A leucine on the face of a helix, with charged residues close by, marked the middle of the binding site on the target, a bacterial Clp ATPase C-terminal domain-containing protein. The binder was a 72-residue minibinder. All structures and binding effects described here were predicted by computation, and none was measured.

Target sequence: MDDTVLFKPLTLADIKKIVELQLALLRARLADRHITLDLTDAAKEHIAREGYDPVYGARPLKRFLQRAVETPLSRQLISGEVTDHSRVTVEFKKGELLFETKAAKK

Starting binder sequence: SPFLKREAEDLAQEIIDLAEKNGPPYEGYRNVLEDALEAIRENRFPDKGYRELLKAGRALLAELQERIAENQ

Structure prediction before any mutation:
């Protein structure tokens, strides 16, 4: 006889709301550098799907965002590919997240 | 603004408290919100950042309240 946990898991709709909160935090950290972070709907959907586990809910989301968005963005900041006053767009194509950066006109 | 920072902190704590009061399955919200609250407490953001956090947090609170009502 299985020991079944009778917890209703978070839905994908719940995960999408949590993704928006996590992105707001990231944007808030970038705002003092005047960096704008935009994600396409496809990129957000991918993040929600990767951070969603029907058994464990949103637990993987923080790790995925760190690995897939925050770490690459930090590397680009350190290397100078992303500078203050940049606009960074995150797209999803061919199974991966792609970063496109445009510096603001002076 | 220290007022917006406090509002964001209070909102995050409100969501945590509501999730804890209602127990499982809402525990998944608690962990994510505890991380968010820590980040808000340990950082200072421009007012735009707090306003985005408040918008996202209010939407999440509304979703949680709706789910609790459906299970009551």
């Amino acid at each position: 006889m299985d020991d079944t946990v009778l917890f209703k898991p978070l839905t994908l709709a719940d995960i999408k709301k949590i993704v928006e909160l996590q992105l707001a935090l990231l944007r808030a950290r970038l705002a003092d550098r005047h960096i704008t972070l935009d994600l396409t709907d496809a990129a957000k959907e991918h993040i929600a799907r990767e951070g969603y586990d029907p058994v464990y809910g949103a637990r993987p989301l923080k790790r995925f965002l760190q690995r897939a968005v925050e770490t690459p963005l930090s590397r680009q900041l350190i290397s100078g590919e992303v500078t203050d006053h940049s606009r960074v767009t995150v797209e999803f194509k061919k199974g991966e997240l792609l970063f496109e950066t445009k510096a603001a006109k002076k | 603004s220290p007022f917006l920072k406090r509002e964001a902190e209070d909102l995050a704590q409100e969501i945590i408290d509501l999730a804890e009061k209602n127990g499982p399955p809402y525990e998944g919200y608690r962990n994510v919100l505890e991380d968010a609250l820590e980040a808000i407490r340990e950082n200072r953001f421009p007012d735009k950042g707090y306003r985005e956090l408040l918008k996202a947090g209010r939407a999440l609170l509304a979703e949680l309240q709706e789910r609790i009502a459906e299970n009551q």

In the starting model, Leu53, Ala56 and Leu60 of binder helix 3 lay along the target helix bearing Ile18, Leu21, Ala24 and Leu25. Binder helix 2 met target Leu10, Ile18, Gln22 and Lys62. At one end of the site, the binder's loop residues Phe45 and Pro46 covered target Ala28 and Ala31. At the other, its Glu63 and Arg67 faced target Asp14 and Lys17.

Under E63N, the first trial, predicted binding to the target was better. Glu63 in binder helix 3 had formed a salt bridge with target Lys17 but also sat near the negative charge of Asp14. The neutral asparagine stayed against Lys17 and hydrogen-bonded to Asp14, suggesting that replacing a repulsion with a hydrogen bond outweighed the lost salt bridge. This variant became the working design.

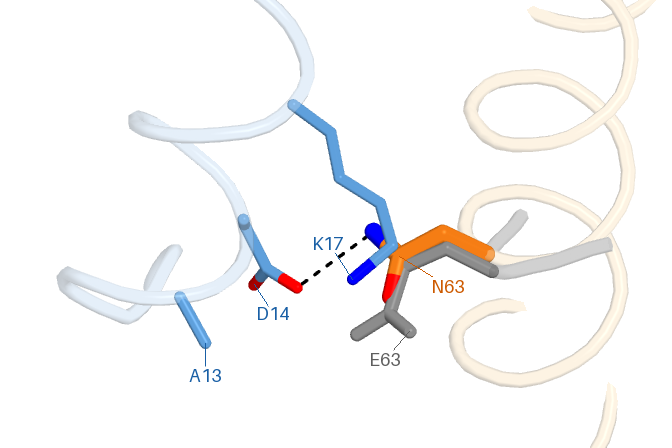
E63N is shown beside target Asp14 and Lys17, with the old side chain gray, the new one orange and target residues blue. Here and below, any dashes link polar atoms that lie close in one sampled model; the text follows the consensus of the predictions, so the two can differ.

Our calculations indicated that N63S was neutral toward complex formation. Serine, also small and polar, kept both the hydrogen bond to target Asp14 and the contact with Lys17, although binder Leu33 lost its contact with target Leu21. The working design retained Asn63.

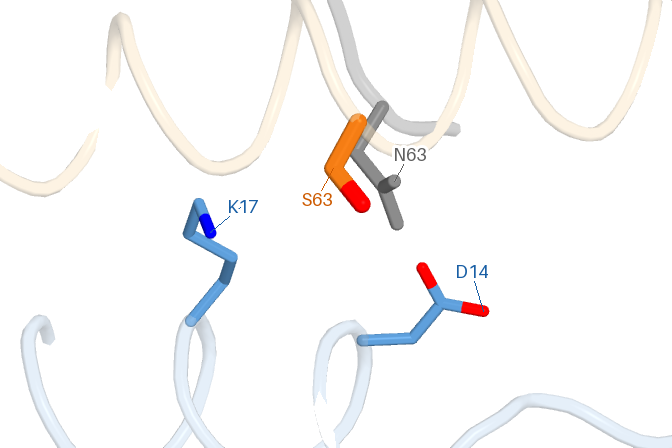
N63S is shown with target Asp14 and Lys17.

With G49I and L53R in helix 3, the modelled target was engaged far worse than by the working design. Binder Leu53 had rested on target Ala24 and Leu25, while Gly49 only grazed target Ala28. The variant could not be placed reliably. A charge on this nonpolar patch or added bulk at the glycine could each have been responsible.

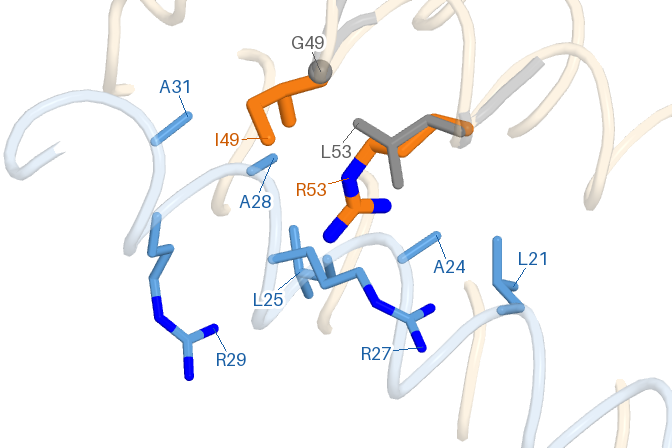
G49I and L53R are overlaid on the earlier design's pose, near target Ala24, Leu25 and Ala28.

The variant carrying A39W and E52L reduced predicted binding relative to the working design. In binder helix 2, Trp39 reached target Leu25 and Arg29, where alanine had scarcely met Leu25. In helix 3, Leu52 lay against target Arg27, which glutamate had only brushed. Binder Ala36 and Leu53 also gained contacts, so the contacts alone did not explain the decline.

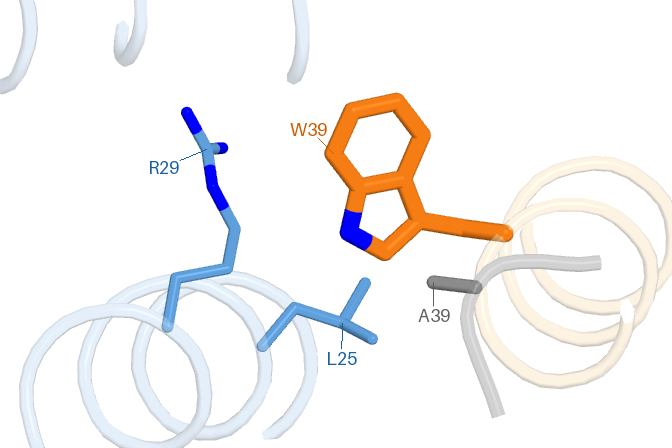
A39W is shown with target Leu25 and Arg29.

Introducing Y29A into the binder kept its computed affinity about the same. The helix 2 tyrosine had covered target Leu10, whereas alanine made only marginal contact with target Ile18 and Ala58. Binder Tyr26 now met Leu10 and may have compensated for the missing ring. The change was not carried forward.

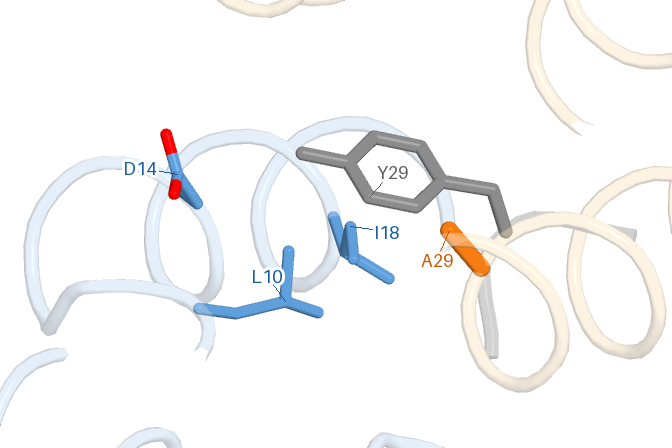
Y29A is shown with target Leu10, Asp14 and Ile18.

Under E52R and A56L together, predicted binding was far worse. In binder helix 3, Arg52 touched target Ala24 but brought a positive charge close to target Arg27, where glutamate had offered a negative one. Binder Leu56 extended the alanine's contact with target Leu21 to Glu20. Repulsion and crowding were both plausible causes, which this trial could not separate.

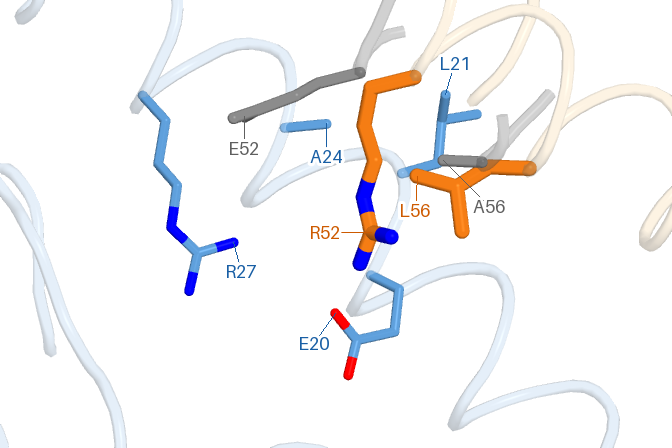
E52R and A56L are shown with target Glu20, Leu21, Ala24 and Arg27.

Our calculations indicated that P24I with F45D strongly disfavored complex formation. Both positions lay in binder loops, with Pro24 against target Phe7 and Phe45 against target Ala28. No dependable complex was obtained, perhaps because nonpolar contacts at opposite ends of the site had been disturbed.

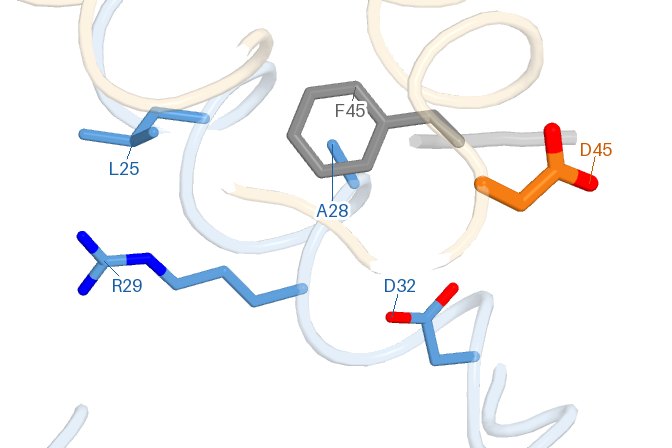
F45D is shown with target Ala28, Arg29 and Asp32.

With G28W in place, the target was predicted to be engaged about as well as by the working design. The glycine in binder helix 2 had hardly reached target Gly57, while tryptophan spread across target Leu10, Tyr56 and Gly57. Covering more of this edge of the site brought no evident benefit, and Gly28 stayed.

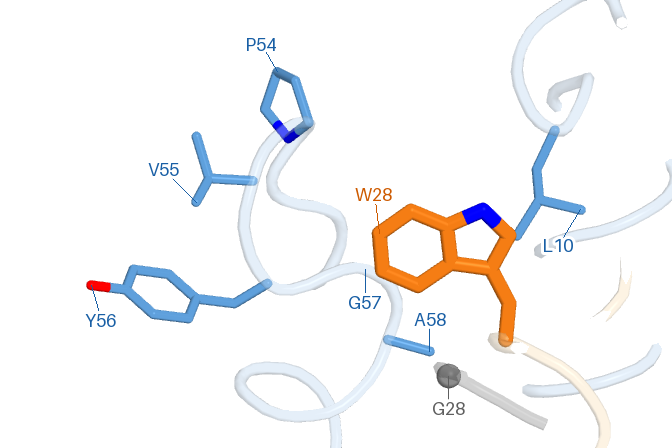
G28W is shown with target Leu10, Tyr56 and Gly57.

The F45E and G49L variant sharply reduced computed binding. Binder Phe45 had lain on target Ala28, with Gly49 just within reach of the same residue, and their replacement left the binding mode uncertain. Ala28 offered only a methyl group, probably a poor partner for a carboxylate, and leucine may have lacked room beside it.

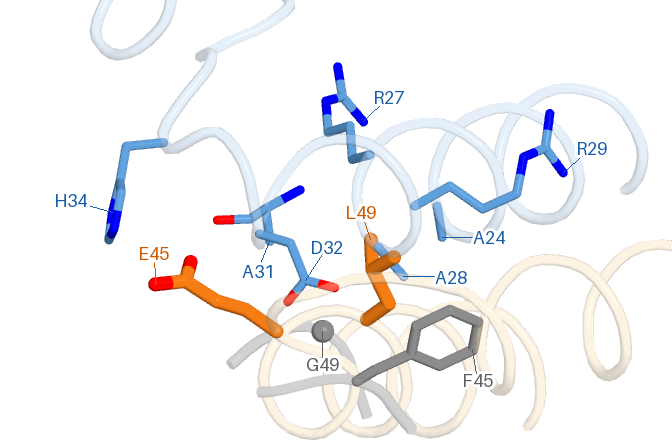
F45E and G49L are overlaid on the earlier design's pose, near target Ala28, Ala31 and Asp32.

Introducing F45D alone greatly lowered the binder's predicted affinity. With the loop's aromatic ring gone from target Ala28, the model again found no reliable placement. This change was therefore sufficient for a large loss without P24I, presumably because a short, charged side chain could not replace the ring's nonpolar surface.

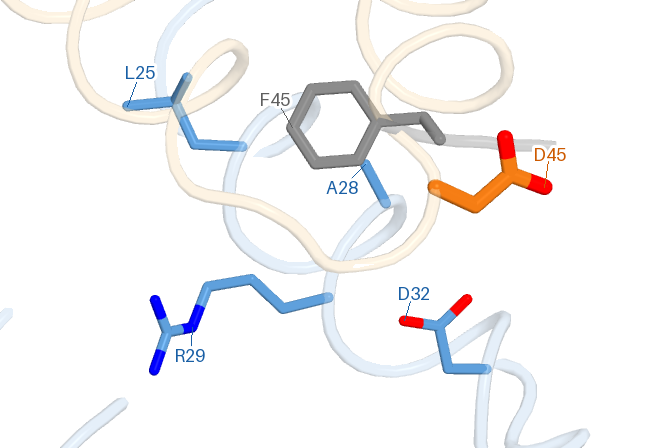
F45D is shown with target Leu25, Ala28, Arg29 and Asp32.

Under A56L alone, modelled binding was worse. Binder Leu56 again contacted target Glu20 as well as Leu21, which suggested that the helices lay too close here to accommodate a larger side chain comfortably. The loss was smaller than with E52R included, implying that arginine near target Arg27 had carried its own cost.

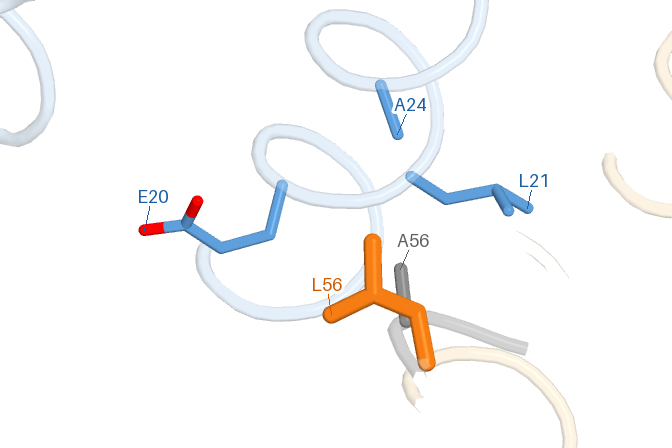
A56L is shown with target Glu20, Leu21 and Ala24.

Our calculations indicated that L53N with R67A strongly disfavored complex formation. These helix 3 changes removed the leucine covering target Ala24 and Leu25 and the arginine paired with target Asp14. The variant had no trustworthy bound structure, and the loss could not be apportioned between the nonpolar contact and the salt bridge.

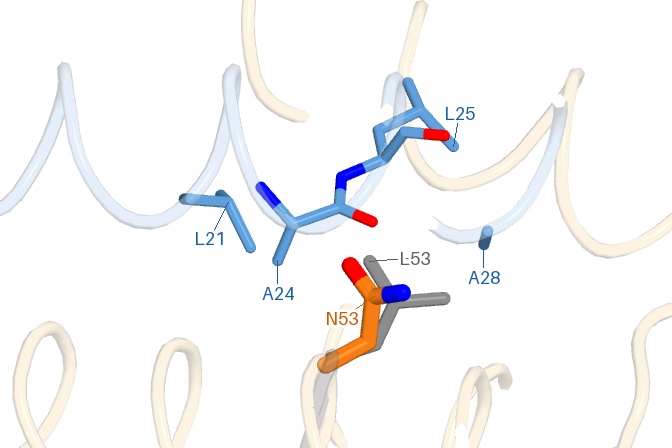
L53N is overlaid on the earlier design's pose, near target Leu21, Ala24 and Leu25.

With L33A and R67K in place, the modelled target was engaged better than by the working design. In binder helix 2, Ala33 largely gave up the leucine's contact with target Leu21, while Lys67 in helix 3 preserved the salt bridge to target Asp14. Elsewhere, binder Val32 reached target Leu21, Asp35 hydrogen-bonded to target Gln22, and Glu27 paired with target Arg59. Trimming the leucine may have let helix 2 settle more closely. Both changes entered the working design.

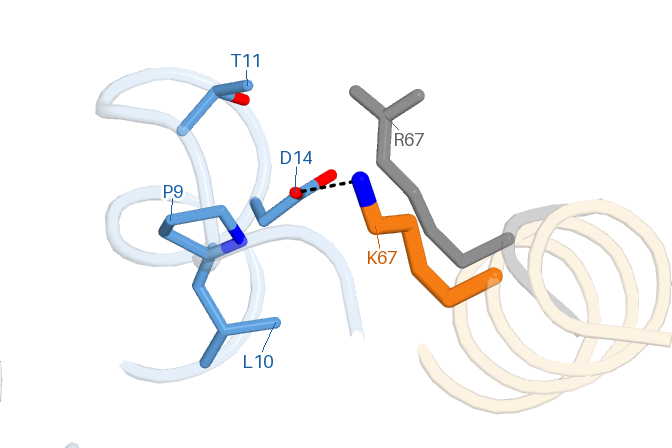
R67K is shown with target Thr11 and Asp14.

The V32T and E52Y variant improved predicted binding. Threonine, similar in shape to valine, kept the helix 2 contacts with target Ile18, Leu21 and Gln22. Binder Tyr52 covered target Ala24 as well as Arg27, plausibly because an aromatic ring suits both a methyl group and the flat end of an arginine. Binder Ala36 gained contact with target Leu21 and Pro46 with target Asp32, although the salt bridge to target Arg59 was lost. Both changes were carried forward, their separate contributions unresolved.

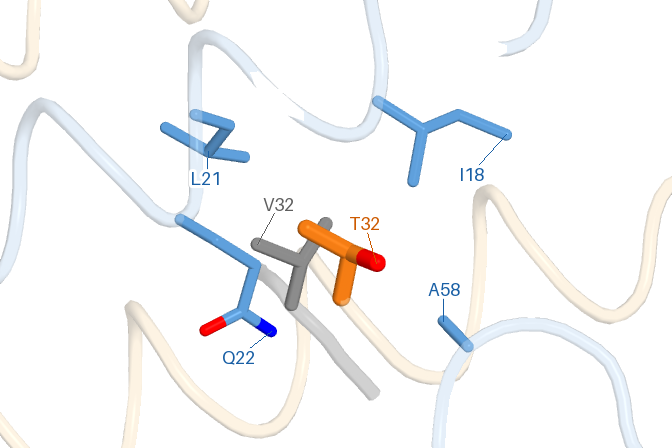
V32T is shown with target Ile18, Leu21 and Gln22.

Introducing Y29R and L53R greatly lowered the expected affinity. Binder Tyr29 had lain against target Leu10 and Ile18, and Leu53 against target Ala24, Leu25 and Ala28. Both arginines brought charge to positions facing nonpolar surface, and no credible complex emerged. The result matched the other replacements of Leu53, although none was tested alone.

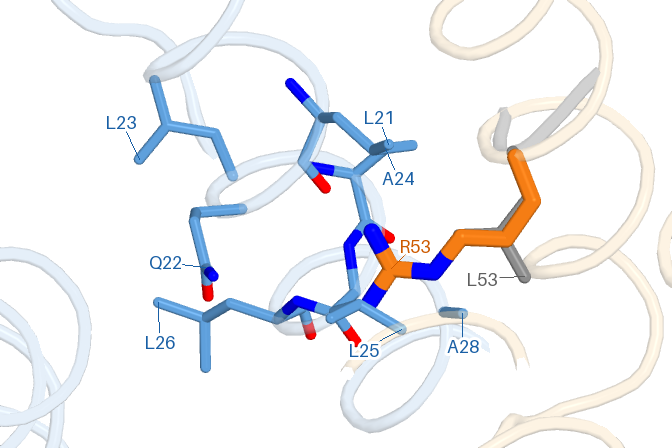
L53R is overlaid on the earlier design's pose, near target Ala24, Leu25 and Ala28.

Under G28P and D35F, both in helix 2, computed binding was essentially unaffected. Proline contacted the target's Leu10 and Tyr52, where glycine had made only glancing contacts. Binder Phe35 remained against target Lys62 but gave up the aspartate's salt bridge to it and the hydrogen bond to target Gln22. Gains and losses may have cancelled, and neither change was kept.

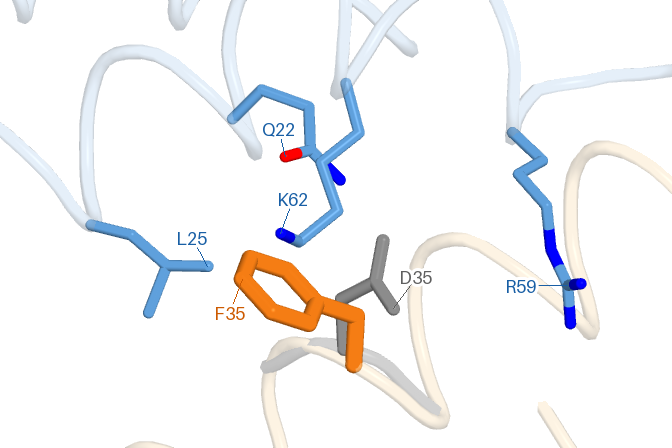
D35F is shown with target Gln22 and Lys62.

Our calculations indicated that the reversion K67R was neutral toward complex formation. Either basic residue in helix 3 formed the salt bridge with target Asp14, and a new pairing of binder Glu70 with target Lys8 made no clear difference. This pointed to L33A as the likelier source of the earlier joint gain, though the background had since changed. Lys67 was retained.

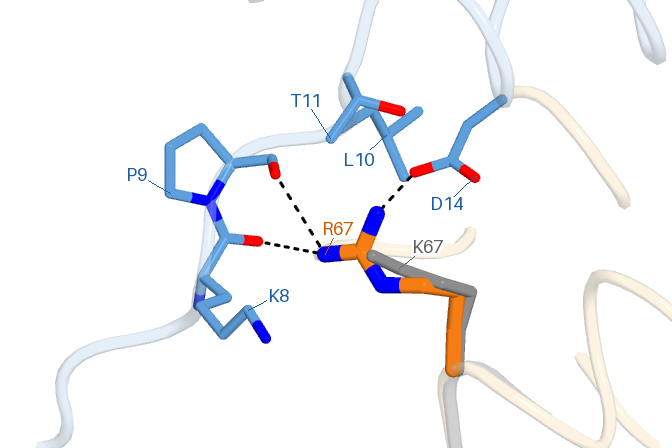
K67R is shown with target Lys8 and Asp14.

With N63S in this later background, the target was predicted to be engaged about as well as by the working design. Binder Ser63 touched target Lys17 but this time made no hydrogen bond to Asp14. The benefit at this position therefore probably owed more to removing the glutamate's charge than to that bond. Asn63 stayed.

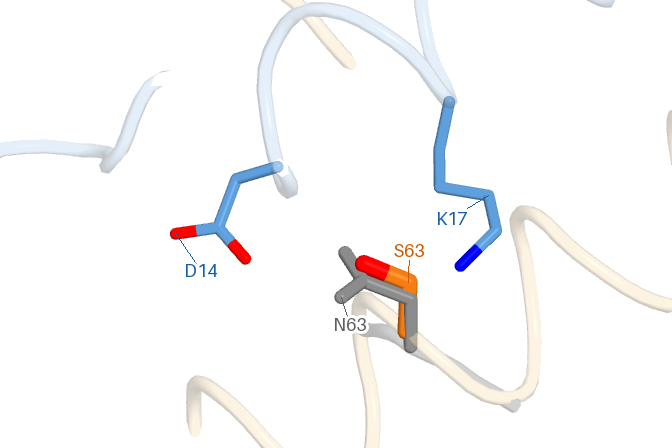
N63S is shown beside target Asp14 and Lys17.

The T32W and N71E variant reduced predicted binding. In helix 2, Trp32 kept contact with target Ile18 and Gln22 and reached Ala58 and Leu61, but lost Leu21. Binder Tyr29 also left target Ile18, and Asp35 lost its hydrogen bond to target Gln22. Position 71 in helix 3 remained at the fringe of target Lys8, so displacement of helix 2 by the bulky ring seemed the likelier cause.

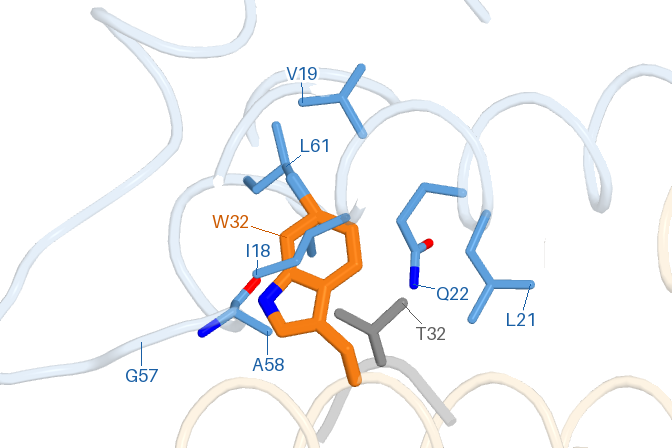
T32W is shown with target Ile18, Leu21, Gln22, Ala58 and Leu61.

The best design overall carried V32T, L33A, E52Y, E63N and R67K. It was predicted to bind far better than the starting design, and its interface was modelled with confidence.

Final binder sequence: SPFLKREAEDLAQEIIDLAEKNGPPYEGYRNTAEDALEAIRENRFPDKGYRYLLKAGRALLANLQEKIAENQ

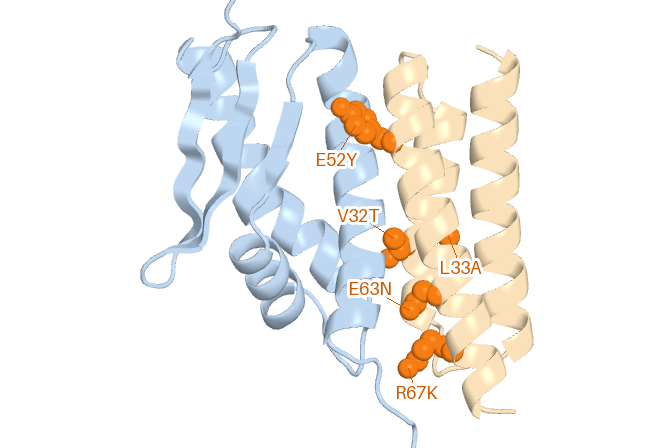
The final complex is shown with the target pale blue, the binder pale orange and the side chains that differ from the start as orange spheres.

Overall, the predictions favored a close, largely nonpolar fit along the target helix from Ile18 to Ala31. The clearest preference was for binder Phe45 over an acidic residue at target Ala28, with Leu53 on target Ala24 and Leu25 supported by paired changes. Binder Leu60 and Pro46 also lined this surface but were never varied. Around target Leu21, the favored designs had compact side chains: alanine at binder positions 33 and 56, and threonine at 32. Binder Tyr52 appeared to suit target Ala24 and Arg27. Near target Asp14, the models favored a neutral polar residue at binder position 63 and accepted lysine or arginine at 67.

The predictions argued against charged or polar replacements at binder positions 45 and 53, like charges beside target Asp14 or Arg27, and added bulk at binder position 56 and possibly at 32 and 49. Extra contact with the target's loops from binder position 28 brought no computed gain.